Scientist: What surface does this nanobody cover?

Colleague: A mostly helical patch of an ABM domain-containing protein from Streptosporangiaceae, where methionines and a tyrosine lie beside arginines. The structures are predicted, and each substitution's effect is inferred from a computed assessment of the interface, not measured.

Scientist: The target sequence is: MLAVIRYSVPEAQTDQYTTQAREILDLFASQDGFVRGQVSRSVDEPNLWALVSEWEGAGFYRRALSSARMVMYPLMTLMINEPSGYEQVYAKG

The starting binder is: QLQLVESGGGLVQAGGSMRLSCAASRNVDDYLWGWHRQAPGKQRELVAKIGDGGTDYADSVKGRFTISRDNTKNTVYLQMNSLKVEDTAVYYCAAIDILRLRAYWGQGTQVTVSS

Predicted starting complex, target first:
């Protein structure tokens, strides 16, 4: 299961964003069912960032969100308001 | 669909007090709540947040502002004391469904602090 959370981050807030995004990912990494994750910036849109994580199932991701809610709240002003969780339908690799 | 309506803003003199309210259209006991503000020419910033883990405040407002909620009224409050001219901004209420990572925002209420 893949989670993609996108953020619109002005350049002036890049350092704040990357610091806070790493804290969230570190907390996710301590949760059951975490597989891997990354903090990524769009190659095409310099203010567009993604916090990407992979989970063994949607339930693990939901519980991780609940555990991380207070750490995540400061970034809600930058978050693009859209669905973040995706079930795997097909994979190659 | 969740609707949030801010009220209580207006004009106040420096050193004064004001209380903002944010009413939700339905019960959202599990959500995190926050107040944010945006001054002219600046980015929107977190002012205060409240959830099951307690409250937290921006350094610039600690000791002057208090966030609270009344779950029986689906309402969150921001008590603002010792107001300063730099507190002038549009104040926005937010509620977050953390399980779906879905944010809901109010339309904003203007707070103007005059010297």
């Amino acid at each position: 299961m893949l989670a993609v959370i996108r953020y619109s981050v002005p350049e002036a807030q890049t350092d704040q964003y990357t610091t806070q995004a790493r804290e969230i990912l570190d907390l996710f990494a301590s949760q059951d069912g975490f597989v891997r994750g990354q903090v990524s910036r769009s190659v095409d849109e310099p203010n567009l960032w993604a916090l990407v994580s992979e989970w063994e199932g949607a339930g693990f991701y939901r519980r991780a969100l609940s555990s991380a809610r207070m750490v995540m709240y400061p970034l809600m002003t930058l978050m693009i308001n859209e669905p973040s969780g995706y079930e795997q339908v097909y994979a190659k690799g | 669909q969740l609707q949030l309506v801010e009220s209580g803003g207006g004009l106040v003199q420096a050193g004064g007090s004001m209380r903002l309210s944010c009413a939700a259209s339905r019960n959202v006991d599990d959500y995190l709540w926050g107040w944010h503000r945006q001054a002219p020419g600046k980015q929107r910033e977190l002012v205060a947040k409240i959830g099951d883990g307690g409250t937290d405040y921006a350094d610039s407002v600690k000791g002057r502002f208090t966030i609270s909620r009344d779950n029986t009224k689906n309402t969150v409050y921001l008590q603002m004391n010792s107001l300063k001219v730099e507190d002038t901004a549009v104040y926005y209420c937010a509620a977050i469904d953390i399980l779906r990572l879905r944010a809901y925002w109010g339309q904003g209420t203007q707070v103007t602090v005059s010297s």

Numbering is sequential along each chain, without an antibody scheme, and the best design so far is our reference. What happens with I to V at position 96 and A to M at position 103, in the binder's CDR3?

Colleague: I96 rests against target Y73 and M76, while A103 makes a backbone hydrogen bond to target N81. The design ranks higher and becomes the reference. V96 keeps both contacts, and M103 trades the hydrogen bond for packing against target Y73, M76 and T77. Added nonpolar contact may help, though neither substitution is isolated.

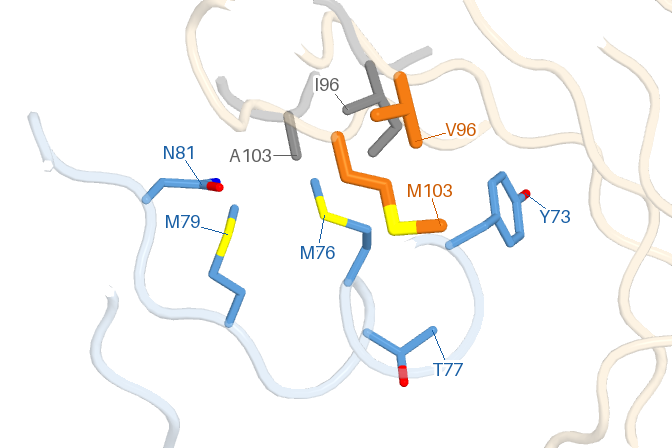
Substitutions I to V at position 96 and A to M at position 103, old side chains gray and new orange, with target Y73, M76, T77, M79 and N81 in blue. Throughout, dashed lines are the polar contacts of just the one model drawn; the text counts only contacts that most of the models share.

Scientist: And W to V at position 33, in CDR1?

Colleague: W33 only grazes target Y73. The predicted effect is negative. V33 has no stable contact, and binder M103 loses target Y73, so in this setting tryptophan may support the interface indirectly.

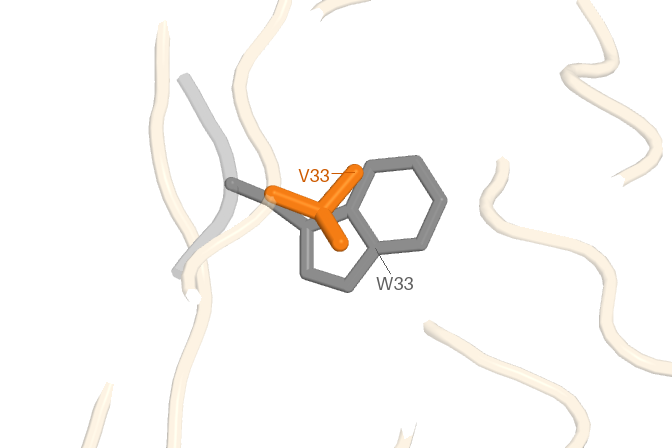
W to V at position 33, with no target residue near enough to draw.

Scientist: What about I to E at position 98 with L to E at position 99?

Colleague: In CDR3, I98 lies against target L65, R69 and M72, and L99 against target R62. This design ranks far lower. No reliable binding arrangement emerges, so there are no contacts to interpret. Despite the nearby arginines, two carboxylates probably substitute poorly for hydrophobic packing.

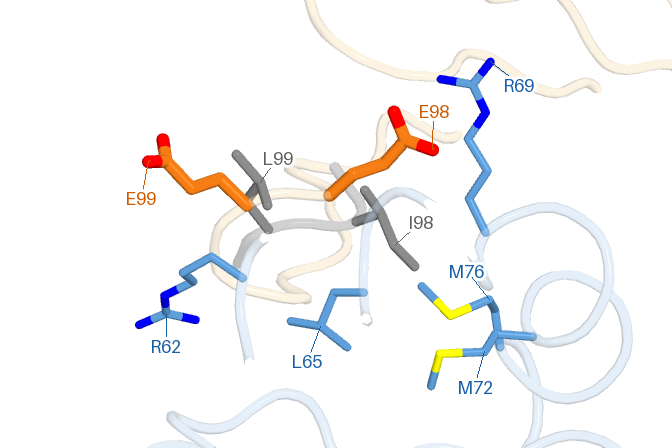
I to E at position 98 and L to E at position 99, with target R62, L65, R69, M72 and M76.

Scientist: How about G to D at position 34 with L to F at position 99?

Colleague: G34, in CDR1, hydrogen bonds through its backbone to target Y73, and L99 meets target R62. The pair is computed to be strongly unfavorable. The binder's placement becomes uncertain; either larger side chain could be crowding the interface.

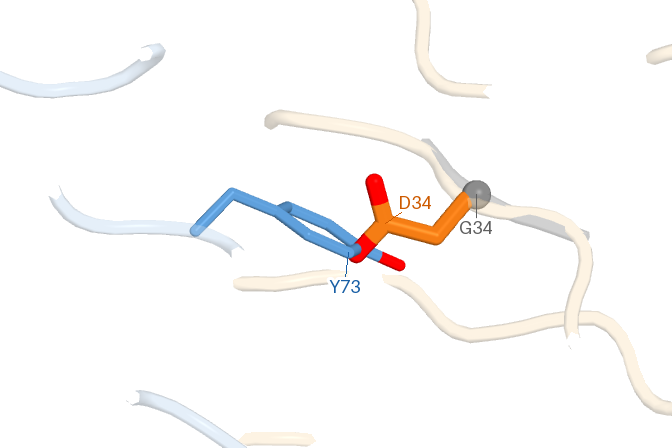
G to D at position 34, overlaid on the reference pose, with target Y73.

Scientist: What does L to V at position 32 do?

Colleague: This CDR1 leucine contacts target R69 and Y73. The substitution is expected to enhance affinity, and it joins the reference. V32 keeps both partners and adds target M70, while binder D30 gains a backbone hydrogen bond to target R69. The shorter side chain may let the loop settle closer.

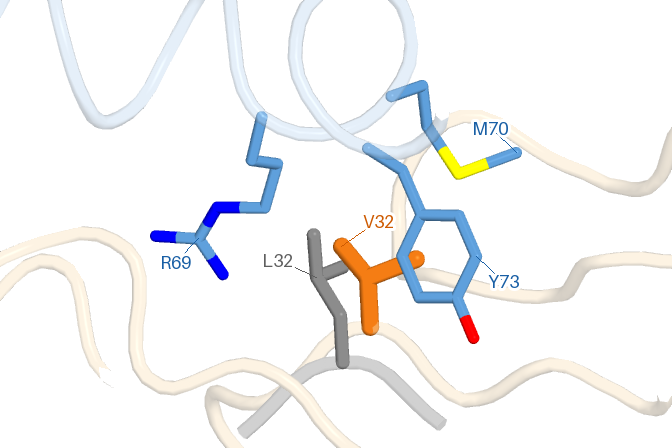
L to V at position 32, with target R69, M70 and Y73.

Scientist: And G to D at position 34 with T to S at position 55?

Colleague: G34 has its backbone bond to target Y73, and T55, in CDR2, skims target M70. The design is far inferior by the score. D34 packs against and hydrogen bonds to the tyrosine, and S55 has no lasting contact. Binder D30 loses its bond to target R69, and binder V32 loses target R69 and M70. Both designs carrying D34 fare badly, suggesting little room there, although neither tests it alone.

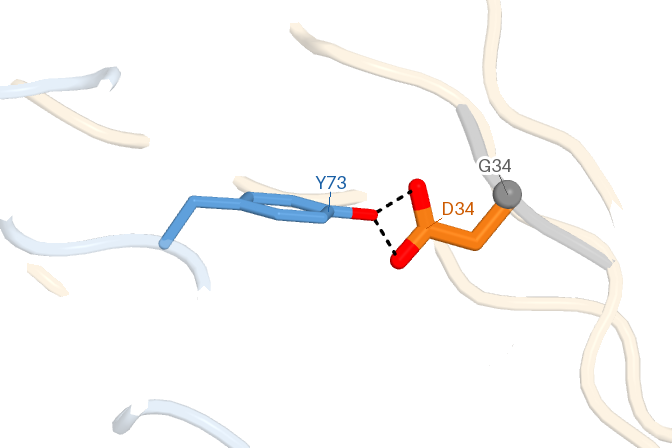
G to D at position 34, the earlier binder overlaid on the new pose, with target Y73.

Scientist: What follows from G to W at position 51 with M to W at position 103?

Colleague: G51, in CDR2, hardly reaches target M70, while M103 covers target Y73, M76 and T77. The predicted effect is strongly negative. W51 packs against target M70, and W103 against target M76, M79 and N81, with a backbone bond to the last. Binder D30 and G34 lose their backbone bonds, and binder R100 approaches the like-charged target R62. The added bulk plausibly shifts the binder.

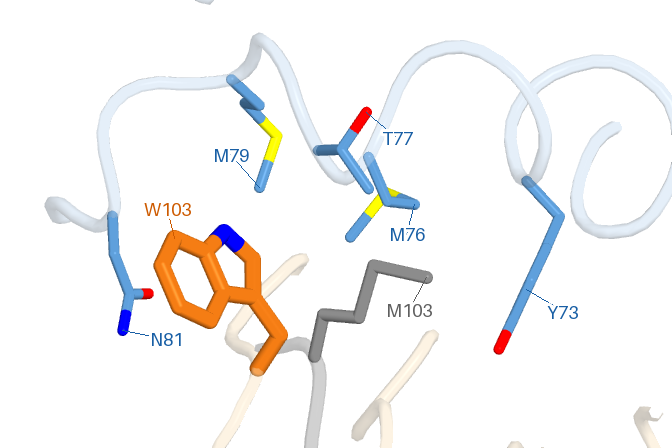
M to W at position 103, with target Y73, M76, T77, M79 and N81.

Scientist: How about L to V at position 101 with R to G at position 102?

Colleague: In CDR3, L101 reaches target I5 and M79, while R102 brushes target M76, M79 and N81. This ranks far below the reference. V101 retains only target M79, and G102 makes no consistent contact. Shorter hydrophobic reach or a more flexible loop could be responsible.

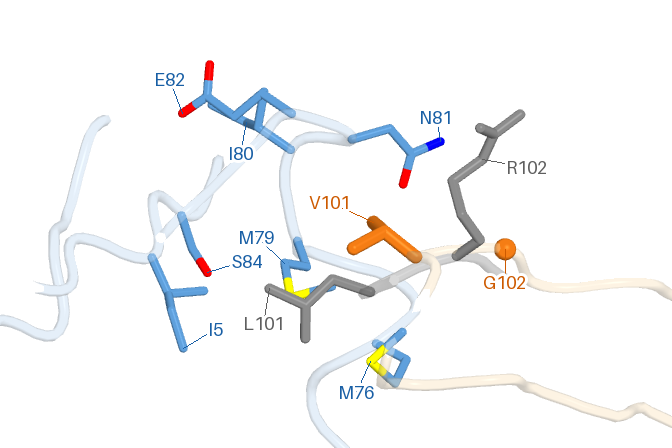
L to V at position 101 and R to G at position 102, with target I5, M76, M79, N81 and neighbors.

Scientist: What about W to V at position 33 with G to R at position 54?

Colleague: W33 lightly touches target Y73, and G54, in CDR2, lightly touches target M70. The pair is computed to be favorable, and both enter the reference. The new residues remain just as peripheral, so contacts don't explain the gain. V33 ranked lower alone, which points toward R54, but that comparison predates V32.

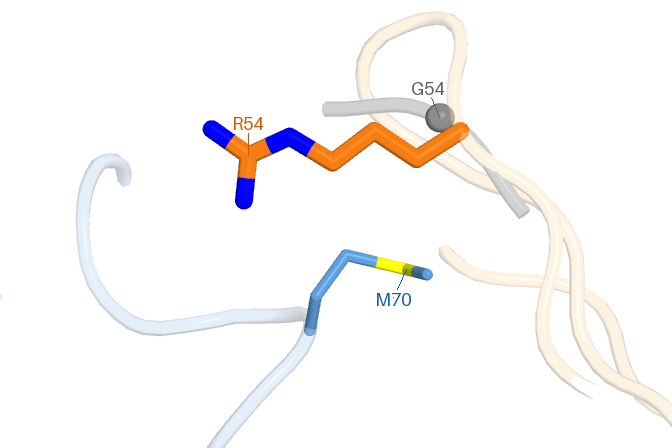
G to R at position 54, with target M70.

Scientist: And I to T at position 50 with L to V at position 99?

Colleague: I50, in CDR2, has marginal contact with target M70, and L99 leans on target R62. The design ranks lower. T50 stays marginal, while V99 has no steady partner. Valine may be too short, though a polar threonine could also unsettle CDR2.

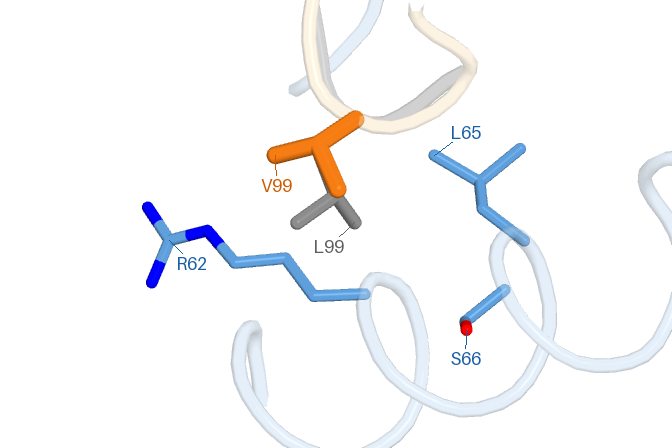
L to V at position 99, with target R62, L65 and S66.

Scientist: What happens with D to L at position 52 and L to F at position 101?

Colleague: D52, in CDR2, sits against target R69 and M70 and forms a salt bridge with that arginine. L101 contacts target I5 and M79. Together the substitutions are expected to reduce affinity. L52 keeps the packing without the bridge, F101 adds target L65 and S84, and binder L99 loses target R62. The lost charge pairing may outweigh the extra contact.

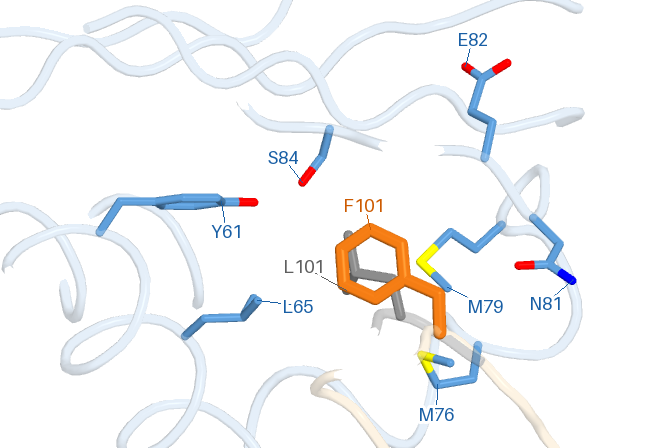
L to F at position 101, with target L65, M79, S84 and neighbors.

Scientist: How does R to I at position 54 fare with M to W at position 103?

Colleague: R54 grazes target M70, and M103 lies across target Y73, M76 and T77. The result is computed to be very unfavorable. I54 packs against target M70, but binder D52 loses its packing with target R69. W103 contacts target N81 and hydrogen bonds to the backbone of target M76 and M79. Those bonds may not replace methionine's fit along the helix.

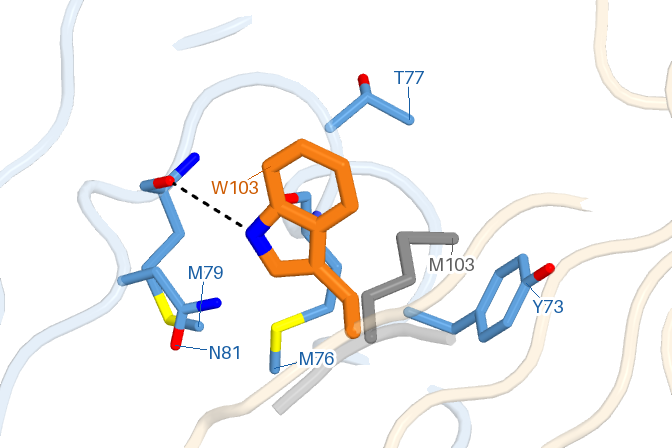
M to W at position 103, with target Y73, M76, T77, M79 and N81.

Scientist: And I to W at position 98 with M to Y at position 103?

Colleague: I98 touches target L65, R69 and M72, and M103 touches target Y73, M76 and T77. This design ranks much lower. W98 keeps only target R69. Y103 meets target M76, M79 and N81, hydrogen bonding to the latter two. Like tryptophan, it gives up target Y73 and T77, suggesting that large rings fit poorly at 103, though each comes with another substitution.

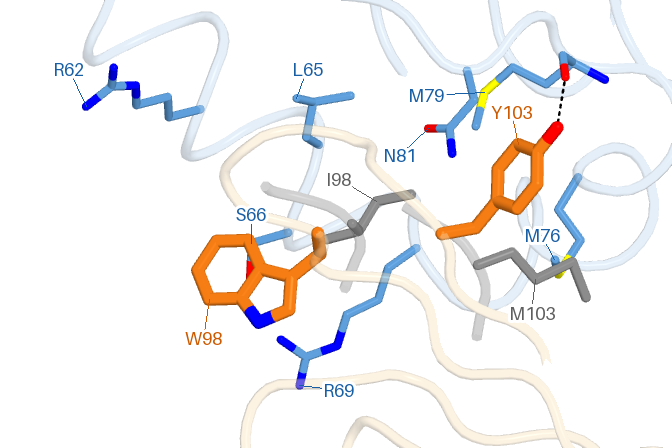
I to W at position 98 and M to Y at position 103, with target L65, R69, M76, M79, N81 and neighbors.

Scientist: What about Y to N at position 31?

Colleague: This CDR1 tyrosine just brushes target R69. The predicted effect is essentially neutral, and the reference keeps Y31. N31 is equally peripheral, so the ring probably contributes little.

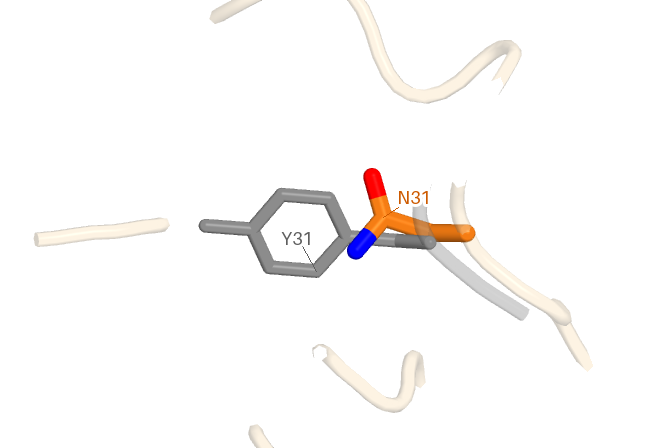
Y to N at position 31, with no target residue near enough to draw.

Scientist: How about K to V at position 49 with A to I at position 94?

Colleague: K49, in CDR2, rests on target M70 and Y73, and A94, in CDR3, scarcely reaches that tyrosine. The design is markedly inferior by the score. V49 keeps both contacts, and I94 gains a backbone bond to target Y73, but binder M103 loses that residue. Crowding around the tyrosine is one possible cause, and losing lysine's charge is another.

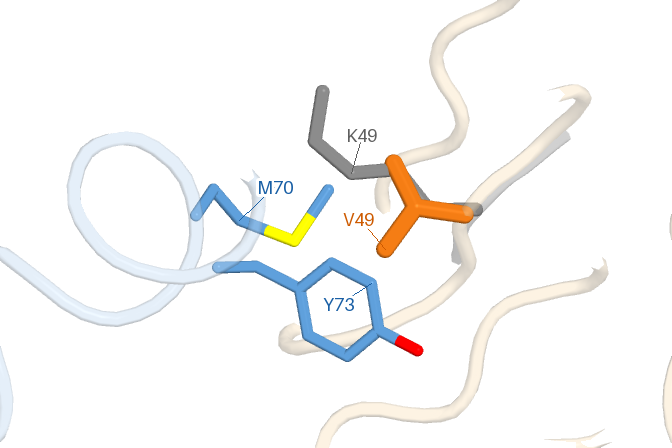
K to V at position 49, with target M70 and Y73.

Scientist: And A to E at position 94?

Colleague: Again, the alanine has only slight contact with target Y73. The substitution is expected to reduce affinity sharply. E94 packs against the tyrosine and hydrogen bonds to it, but binder H36 and M103 lose their packing there, and binder I98 loses target M72. As with isoleucine, a larger residue seems to displace its neighbors, and burying a charge may add a cost.

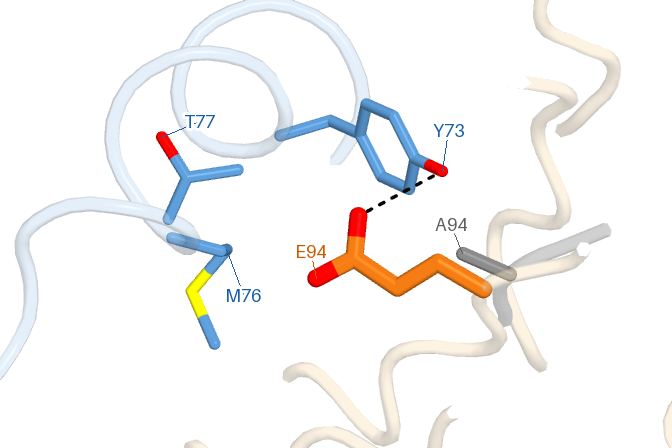
A to E at position 94, with target Y73, M76 and T77.

Scientist: What comes of D to F at position 52 with V to A at position 96?

Colleague: D52 has its salt bridge and packing with target R69 and also touches target M70. V96 meets target Y73 and M76. The predicted effect is negative. F52 retains only the packing with target R69, A96 keeps both partners, and binder D30 loses its backbone bond. Both designs that remove D52 rank lower, consistent with a useful salt bridge, though neither isolates it.

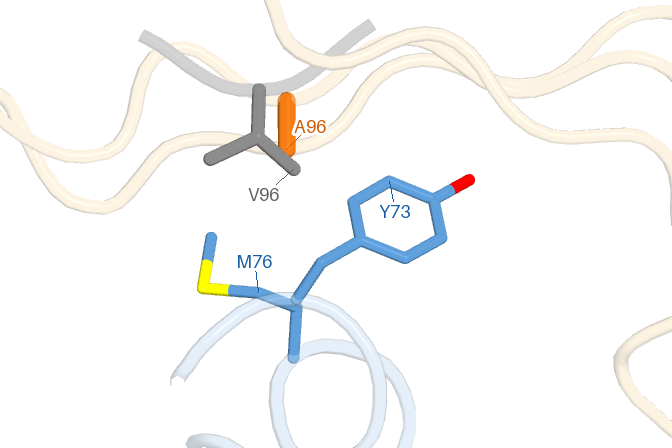
V to A at position 96, with target Y73 and M76.

Scientist: Which design ranks highest overall?

Colleague: The one carrying V32, V33, R54, V96 and M103. It ranks far above the start, and its interface is predicted with confidence. Its sequence is: QLQLVESGGGLVQAGGSMRLSCAASRNVDDYVVGWHRQAPGKQRELVAKIGDGRTDYADSVKGRFTISRDNTKNTVYLQMNSLKVEDTAVYYCAAVDILRLRMYWGQGTQVTVSS

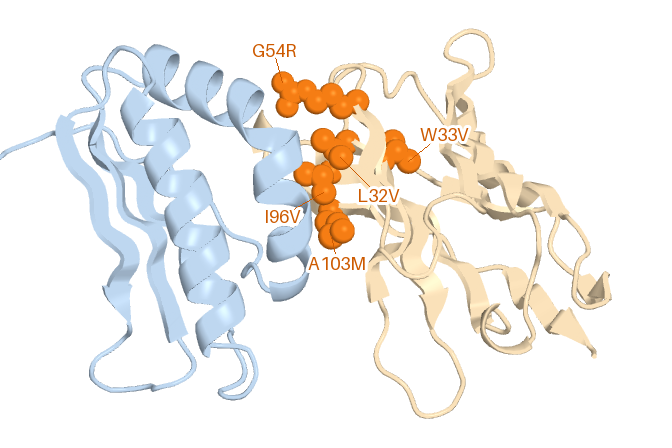
The whole final complex, target pale blue and binder pale orange, with side chains that differ from the start as orange spheres.

Scientist: So what does this target want from a binder?

Colleague: The predictions favor close packing around target Y73, supplied by binder V32, K49, V96 and M103 with framework H36 and L46, plus a backbone bond from binder G34. They favor compact valines at 32 and 96, flexible methionine at 103, and very small residues at 34 and 94.

Further along, they favor aliphatic side chains with enough reach: I98 against target L65, R69 and M72, L99 against target R62, and L101 against target I5 and M79. Aspartate at 52 offers target R69 a charge partner.

They disfavor designs with large aromatics at 103, acidic residues at 98 and 99, shortened side chains at 99 or 101, or added bulk at 34 or 94. In these models, new hydrogen bonds do not appear to compensate for disturbed packing.